The starting design is an antibody Fv directed at an HNH endonuclease, or possibly one domain of it, from an unclassified Rhodococcus.

Target: MPPDGALTYRPSEAVAAVVTALYPTCVHPGCAVPSEDCDLDHVVPFDHTDPHKGGWTVTGNLEPLCRRHHGLKTRRQWHYRMLRGIVHIRDSHGNDYLTAPGE

Starting design: VH: QVQLQESGPGLVKPSETLSLTCTVSGYSISSVSEWGWIRQPPGKGLEWIGSIGPRVKTYYNPSLKTRVTISVDTSKNQFSLKLSSVTAADTAVYYCARLGPFDDDDDDDDDDDRYIWGQGTMVTVSS VL: QSALTQPPSASGSPGQSVTISCTGTSSDIEYGIYISWYQQHPGKAPKLMIYEVSKRPSGVPDRFSGSKSGNTASLTVSGLQAEDEADYYCSSYINTETKVFGGGTKLTVL

In silico complex, binder last:
């Protein structure tokens, strides 16, 4: 069974609080925008037609991205994956970066 | 293109340590991938043994955790498996693999990621 | 068990479609983001057919498709061909630490 709220697009206050505590700033490399000022982006996109099929609204699938860097992800110029709480990031030139919790 | 090749002894005596090395070419092991060992006893399914990921973080199958050590040598672009106190139950084909999270490039013009596993090496535990 | 459960066998005739399921126990599965499917012919290394639930690596025909719903992932092989006869394994993470493979499904093309 999915956790409560996992199939709802907007994260609960509890989920949002955990995500912003884990990642104090935008996860994009070198960004200093506080996570409270970021969009909480679904690493695997949420499926609005059938939420069971998409990325769920859970701490393991949410990352803070500021508006600017969220735009880069949306335009597929930068690629983001989350595995074991570590955000793995790849730019359009194939360079790799990491953002771990507390960074 | 990425290639992985297992090497090590094909025969190990009971109670001794199985030691294998995976040599990675065409890709830096220090990148943001997870590098794993998987085994398959003859006629049986795949079993994940463990992985080494970014920041040299290791992850082990709980059923094997007390006997397994995985390490990396970035200067040689290699990662290794040691499995201690082996028995006949440890007889298997051993594979090394790149396990993700970028299992495949999202790029249409990239190499065929079907080859991100080694070919496997048979290790027999026998007196 | 916290393993991924697959049917031990599946079959279909040439040209038909077959769906292979992969079901995890709900208490340990962390939302199936990195579900992969591997094909293995006898004596060969496993070959990645599907990653991240539904993505195909370069060179994998589009008659192989993946999906999920809740704790169940599915591999669908349409337009079955003789060479599709192989063992198929799903794989995912069941928590932040442990990666698992399903027990495998032997696909027979009749």
């Amino acid at each position: 069974m999915p956790p409560d709220g996992a199939l709802t697009y907007r994260p609960s206050e509890a989920v949002a609080a955990v995500v912003t505590a884990l990642y104090p700033t935008c996860v994009h490399p070198g960004c200093a925008v506080p996570s409270e000022d970021c969009d909480l982006d679904h690493v695997v996109p949420f499926d609005h037609t059938d939420p069971h099929k998409g990325g769920w609204t859970v701490t393991g699938n949410l990352e803070p991205l500021c508006r600017r860097h969220h735009g880069l992800k949306t335009r597929r110029q930068w690629h983001y994956r989350m595995l074991r709480g570590i955000v793995h990031i790849r730019d359009s030139h194939g360079n790799d970066y990491l953002t771990a919790p507390g960074e | 293109q990425v290639q992985l090749q297992e090497s090590g002894p094909g025969l190990v005596k009971p109670s001794e340590t199985l030691s294998l090395t995976c040599t990675v070419s065409g890709y830096s092991i220090s990148s943001v991938s997870e590098w794993g060992w998987i085994r398959q006893p003859p006629g049986k399914g795949l079993e994940w043994i463990g992985s080494i990921g970014p920041r040299v973080k290791t992850y082990y199958n709980p059923s094997l955790k007390t006997r397994v050590t995985i390490s990396v040598d970035t200067s040689k672009n290699q990662f290794s498996l040691k499995l201690s106190s082996v028995t006949a139950a440890d007889t298997a084909v051993y594979y090394c693999a790149r396990l993700g999270p970028f299992d495949d490039d999202d790029d249409d013009d990239d190499d065929d990621d079907r080859y991100i596993w080694g070919q496997g090496t048979m290790v027999t535990v026998s007196s | 068990q916290s393993a991924l459960t697959q049917p031990p066998s599946a079959s279909g005739s040439p040209g038909q479609s077959v769906t292979i399921s992969c079901t995890g126990t709900s208490s340990d599965i962390e939302y199936g983001i990195y579900i992969s499917w591997y094909q293995q012919h006898p004596g060969k290394a496993p070959k990645l057919m599907i990653y991240e639930v539904s993505k195909r690596p370069s060179g994998v025909p589009d008659r192989f498709s993946g999906s999920k719903s809740g704790n169940t992932a599915s591999l669908t092989v349409s337009g079955l061909q003789a060479e599709d006869e192989a063992d198929y394994y799903c794989s995912s993470y069941i928590n932040t630490e442990t990666k698992v493979f399903g027990g495998g499904t032997k696909l027979t093309v009749l």

Binder residues are marked HC (heavy chain) or LC (light chain) and numbered sequentially along each chain; unmarked residues belong to the target. All structures and changes in binding described here are computed, not measured.

CDR-H3 lies across the strands bearing Arg81, His88 and Arg90, while CDR-H1 and CDR-H2 cover Leu98. Both chains converge on the loop residue Arg84, and the light chain extends to Val44, Val58 and, through its framework, His52. This design is the first incumbent, the best so far, from which variants are made.

## Variant 1

HC P54L/F102W/D106E alters a CDR-H2 proline resting on Leu98, a CDR-H3 phenylalanine touching Arg81, His88, Ile89 and Arg90, and an aspartate paired with Arg81. Built from the incumbent, it is predicted to be much the weaker binder. No reliable pose emerges; all three side chains grow, so crowding is one possibility.

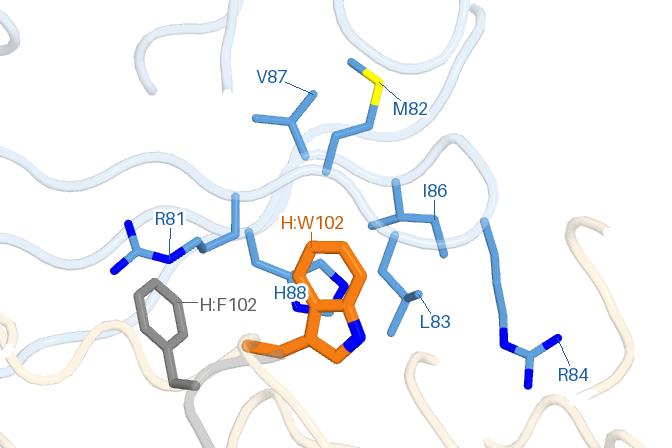
HC F102W overlaid on the earlier pose near Arg81, Leu83 and His88, with the old side chain gray, the new one orange and target residues blue. Only one of the repeated predictions is pictured each time, with dashes for its possible hydrogen bonds; the description keeps to bonds found in a majority of the models.

## Variant 2

HC Y59T/F102Y/D106Q changes the same phenylalanine and aspartate, along with a CDR-H2 tyrosine lying against Arg84. The combination severely hurts predicted binding. Its placement is uncertain, but losing both a ring beside Arg84 and a charge beside Arg81 could be costly.

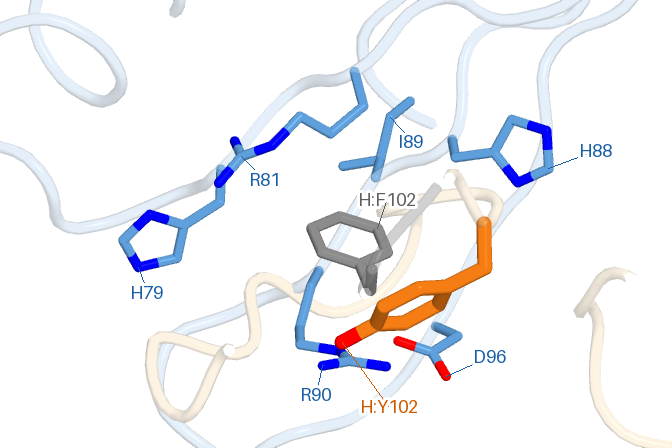
HC F102Y overlaid on the earlier pose near Arg81, His88 and Arg90.

## Variant 3

In HC S31F/P54V with LC Y34D, the serine has no stable contact and the proline meets Leu98. The CDR-L1 tyrosine covers Arg81, Met82 and Leu83 and hydrogen-bonds to the Met82 backbone. If tested, the variant is expected to fall far behind the incumbent. It cannot be placed confidently; aspartate is probably too short and polar to stand in for that tyrosine.

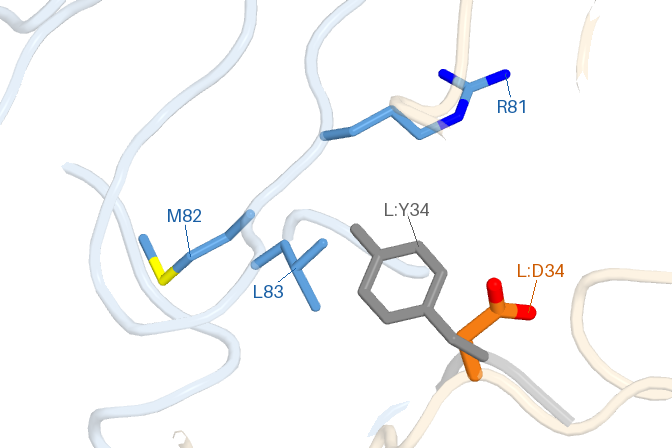
LC Y34D overlaid on the earlier pose beside Arg81, Met82 and Leu83.

## Variant 4

LC I33V/Y93D replaces an isoleucine touching Val44 and a CDR-L3 tyrosine touching Leu83 and Arg84. In silico, affinity declines sharply, and no dependable pose remains. A charge beside nonpolar Leu83 may be unfavorable, although the shortened isoleucine could also contribute.

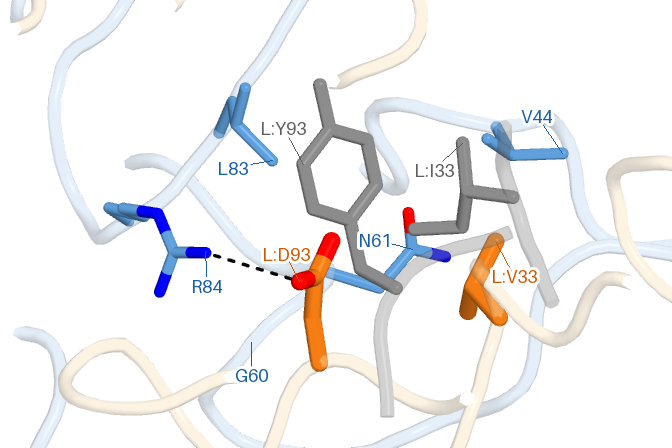
LC I33V/Y93D with Val44, Leu83 and Arg84.

## Variant 5

HC F102L with LC E97Q removes the ring spanning Arg81 and His88 to Arg90, and neutralizes a glutamate whose backbone bonds to Arg84. The result is a far weaker predicted binder than the incumbent. The binding mode is unresolved. Glutamine can keep a backbone bond, which casts some suspicion on the lost ring.

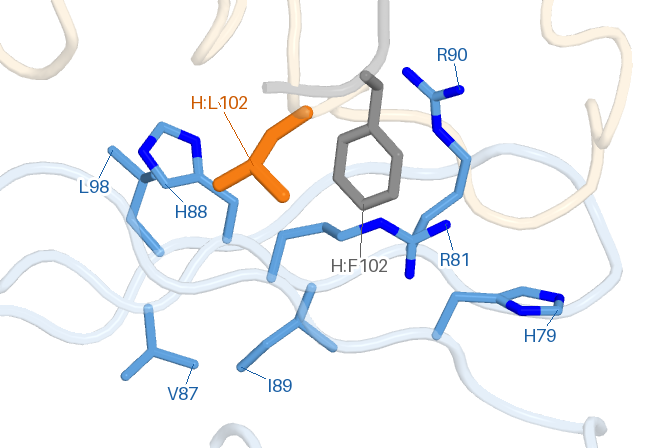
HC F102L overlaid on the earlier pose near Arg81, His88 and Arg90.

## Variant 6

Consider HC S31K with LC Y31I, where the serine lacks a lasting partner and the tyrosine leans on Val58. The pair greatly impairs modelled binding and leaves no trustworthy pose. Lysine adds positive charge near an arginine-rich surface, but the contacts do not establish a cause.

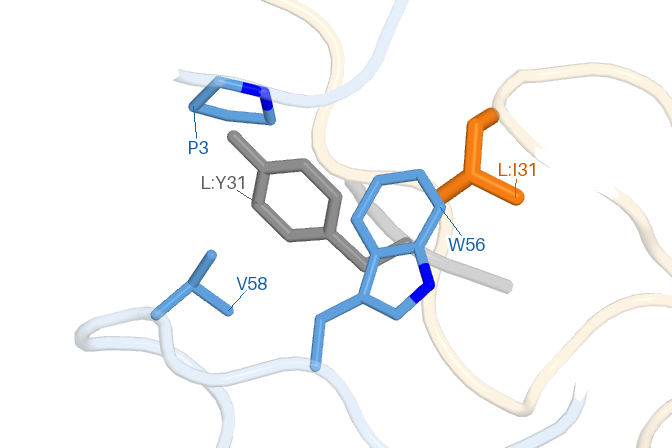
LC Y31I with Pro3, Trp56 and Val58.

## Variant 7

HC Y59F/F102W removes a hydroxyl from the ring on Arg84 and enlarges the ring on Arg81, His88, Ile89 and Arg90. This variant is expected to trail the incumbent. HC Phe59 still meets Arg84, and HC Trp102 adds His79 and Tyr80 to that position's partners. The wider contact does not explain the decline.

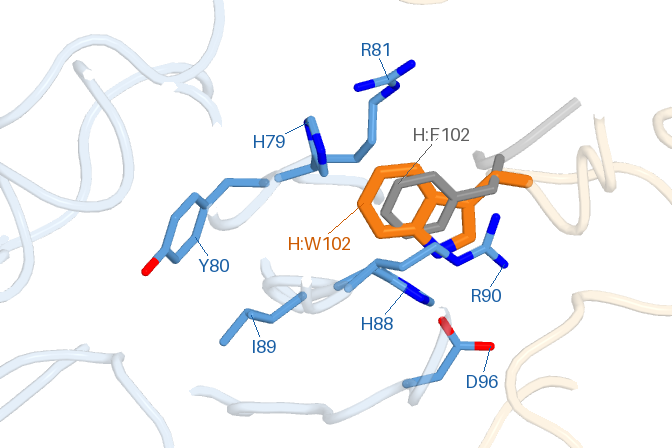
HC F102W with His79, Tyr80, Arg81, His88 and Arg90.

## Variant 8

HC Y59F/D103W pairs the same mutation beside Arg84 with replacement of a CDR-H3 aspartate that has no steady partner. Computed affinity improves, and the variant becomes the incumbent.

The pose shifts, and HC Trp103 spreads over His79, Arg81, His88, Ile89 and Arg90, while HC Phe102 withdraws from Arg81 and His88. HC Asp104 gains a salt bridge to Arg81, and HC Glu34 nestles against Arg84, which HC Phe59 still touches. A broad indole suits histidine rings and arginine side chains. Since variant 7 shares HC Y59F, tryptophan at HC 103 appears better placed than at HC 102, though neither is tested alone.

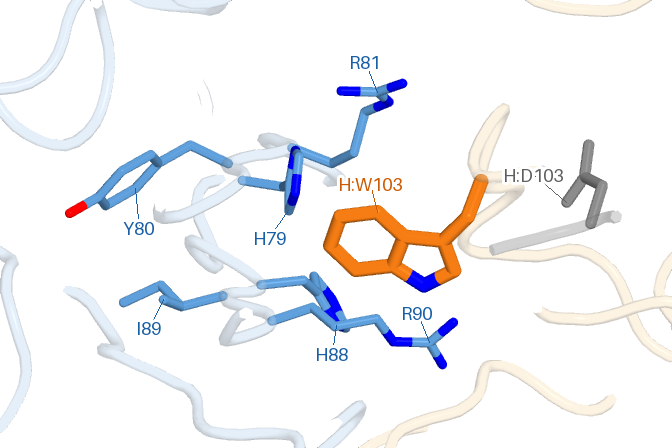
HC D103W, with the old binder overlaid on the new pose, near His79, Arg81, His88 and Arg90.

## Variant 9

HC D112G with LC E30D/E97N changes an aspartate without stable contacts, a glutamate grazing Gly60 and the glutamate bonded through its backbone to Arg84. Predicted binding is about as strong as that of the incumbent, which is retained. HC Gly112 remains unengaged, LC Asp30 brushes Trp56, and LC Asn97 preserves the backbone bond. These side chains probably contribute little.

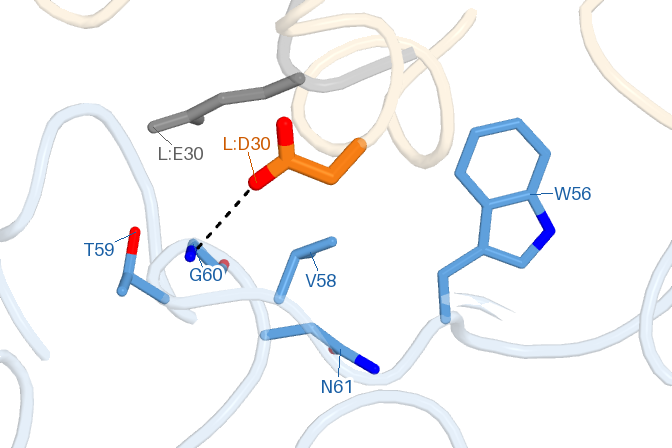
LC E30D with Trp56, Val58 and Gly60.

## Variant 10

LC Y93T/E97N shrinks the tyrosine against Leu83 and Arg84 and again replaces the glutamate whose backbone holds Arg84. Together the mutations badly hurt predicted binding, with no credible pose. Because variant 9 tolerates LC E97N, removing the tyrosine in these surroundings is the likelier cause.

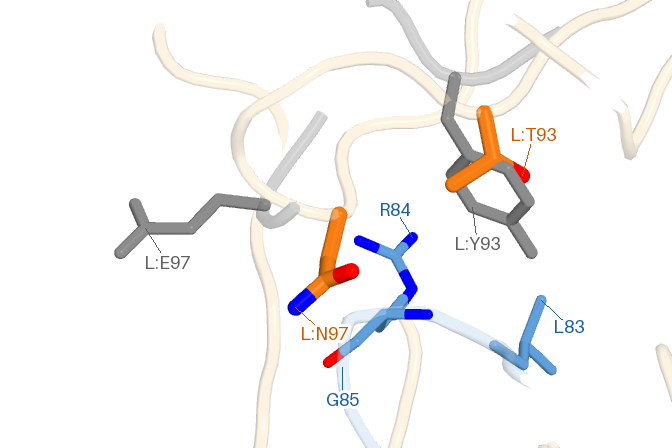
LC Y93T/E97N overlaid on the earlier pose beside Leu83, Arg84 and Gly85.

## Variant 11

HC E34P/S51K with LC Y31G replaces a CDR-H1 glutamate salt-bridged to Arg84, a serine skimming Arg84 and a tyrosine now without steady contact. The variant is predicted to finish well behind the incumbent. Its pose is indeterminate, but removing an acid and adding a base beside Arg84 plausibly turns attraction into repulsion.

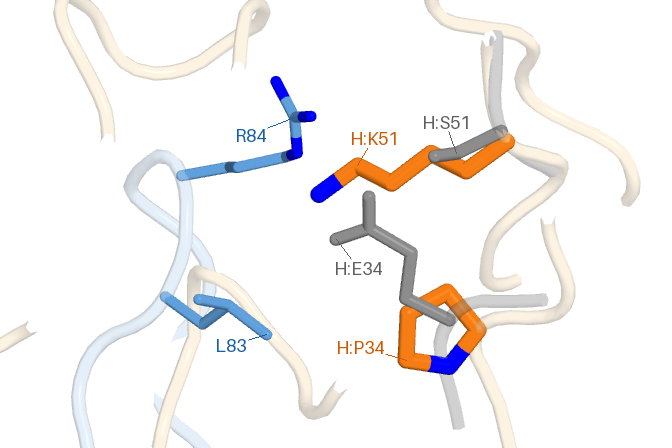
HC E34P/S51K overlaid on the earlier pose beside Leu83 and Arg84.

## Variant 12

HC S30T with LC Y93T/K99T changes a serine lacking stable contacts, the tyrosine on Leu83 and Arg84, and a CDR-L3 lysine at the edge of Arg84. In silico, affinity improves greatly, making this the new incumbent.

LC Thr99 hydrogen-bonds to Arg84, LC Thr93 only grazes it, and HC Thr30 makes no lasting contact. Exchanging a like charge for a hydroxyl acceptor is a plausible source of the gain, though it is not isolated. The contrast with variant 10 shows that the effect of LC Y93T must be judged with its accompanying mutations.

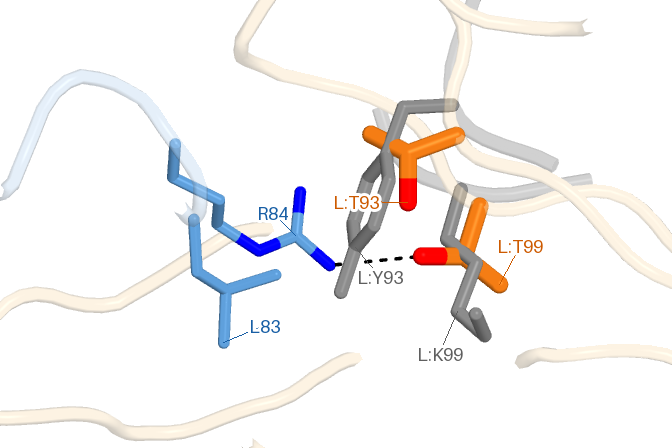
LC Y93T/K99T with Leu83 and Arg84.

## Variant 13

HC P54L with LC T93L/T99L puts leucine in place of the proline on Leu98, the threonine brushing Arg84 and the threonine bonded to it. Relative to the incumbent, this is a much weaker predicted binder, with no settled pose. Leucine cannot accept the Arg84 hydrogen bond, and losing proline may also loosen CDR-H2.

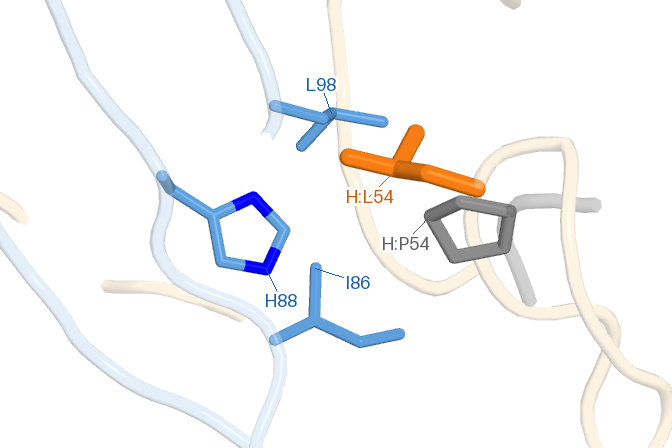
HC P54L with Ile86, His88 and Leu98.

## Variant 14

Next is HC G100I with LC S26V/Y34M. The glycine skirts Leu83, the serine touches Met1, and the tyrosine now contacts Val44 and Met82, still bonding to the Met82 backbone. The mutations hurt predicted binding.

HC Ile100, LC Met34 and HC Phe102 all reach Leu83, but LC Val26 leaves Met1, and both the Met82 hydrogen bond and the HC Asp104 salt bridge disappear. The added nonpolar contact apparently fails to offset these losses.

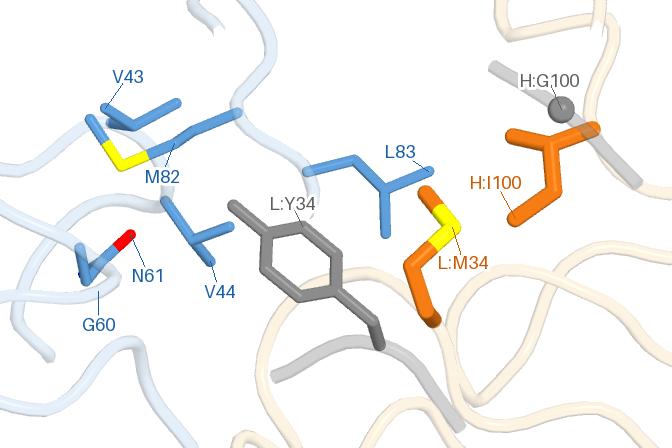
LC Y34M and HC G100I with Val44, Met82 and Leu83.

## Variant 15

HC P54M/F102D replaces the proline on Leu98 and a phenylalanine that now only skims Arg81. If tested, it is expected to fall far short of the incumbent.

HC Met54 reaches Leu83, Ile86 and Leu98, and HC Trp103 gains a hydrogen bond to His88, but HC Asp102 hardly engages Arg81. Backbone hydrogen bonds from LC Gly70 to His52 and LC Thr96 to Arg84 are lost, suggesting that heavy-chain gains come at the light chain's expense.

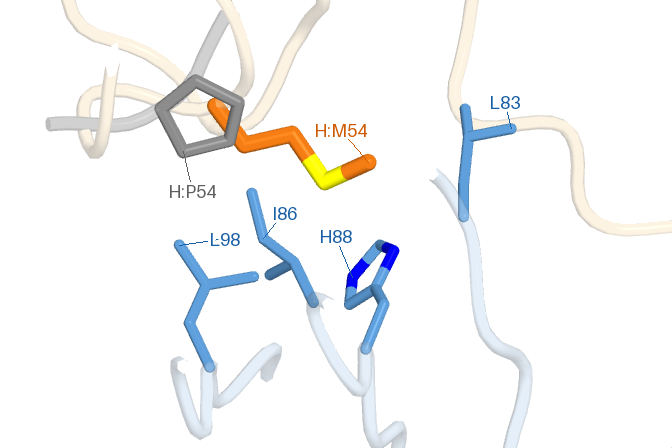
HC P54M with Leu83, Ile86, His88 and Leu98.

## Variant 16

HC T30S/G100S/W103S changes an unengaged threonine, the glycine bordering Leu83 and the tryptophan spanning His79, Arg81 and His88 to Arg90. Computed affinity declines.

Of the new serines, only HC Ser103 holds the target, through a backbone bond to Arg90. HC Pro101 and HC Phe102 move onto Arg81, which loses its bridge to HC Asp104. The neighbors seem to compensate only partly for the missing indole.

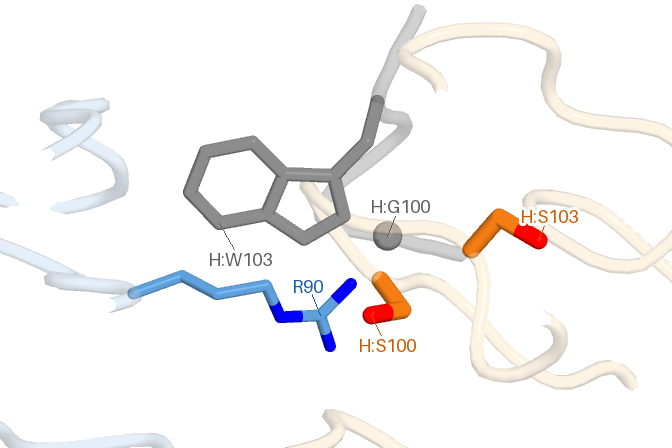
HC G100S/W103S, with the old binder overlaid on the new pose, near Arg90.

## Variant 17

HC E34Y/F59E replaces the glutamate paired with Arg84 and the phenylalanine lying against it. Built from the incumbent, it is predicted to be far the weaker binder, and no convincing pose forms. An acid and a ring are both still present, so their positions around Arg84 probably matter.

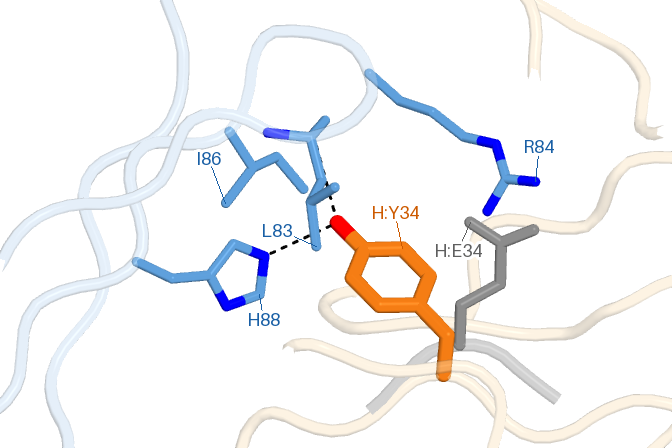
HC E34Y with Leu83, Arg84, Ile86 and His88.

## Final design and target preferences

Variant 12 is the best overall, carrying HC S30T/Y59F/D103W and LC Y93T/K99T. It is predicted to bind far better than the starting design, with moderate confidence in the modelled interface.

Final design: VH: QVQLQESGPGLVKPSETLSLTCTVSGYSITSVSEWGWIRQPPGKGLEWIGSIGPRVKTFYNPSLKTRVTISVDTSKNQFSLKLSSVTAADTAVYYCARLGPFWDDDDDDDDDDRYIWGQGTMVTVSS VL: QSALTQPPSASGSPGQSVTISCTGTSSDIEYGIYISWYQQHPGKAPKLMIYEVSKRPSGVPDRFSGSKSGNTASLTVSGLQAEDEADYYCSSTINTETTVFGGGTKLTVL

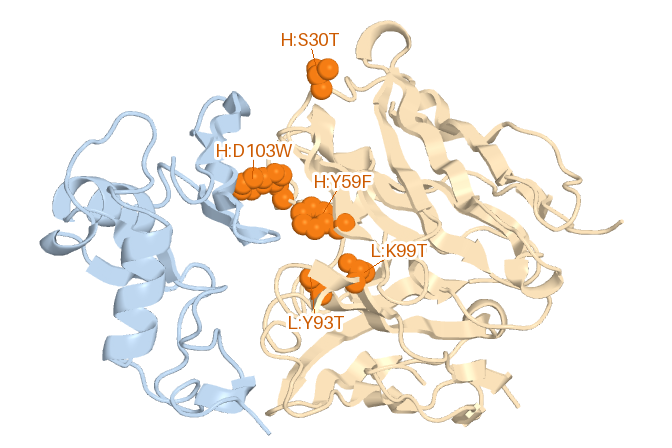
The whole final complex, with the target pale blue, the binder pale orange and side chains that differ from the start as orange spheres.

The predictions favor surrounding Arg84 with an acid at HC 34, an aromatic ring at HC 59, a small hydrogen-bond acceptor at LC 99 and the backbone of LC 96 and 97. On the strands, they favor tryptophan at HC 103 over His79, Arg81, His88, Ile89 and Arg90, with HC Asp104 and LC Glu52 pairing with Arg81. LC Tyr34 supplies both packing and a hydrogen bond at Met82, and the light-chain framework holds the His52 region.

Every variant replacing HC Pro54 or HC Phe102 fares worse, although always alongside other mutations, so both are best kept. The predictions also argue against positive charge near Arg84, and against adding bulk around Leu83 at the cost of existing hydrogen bonds and salt bridges.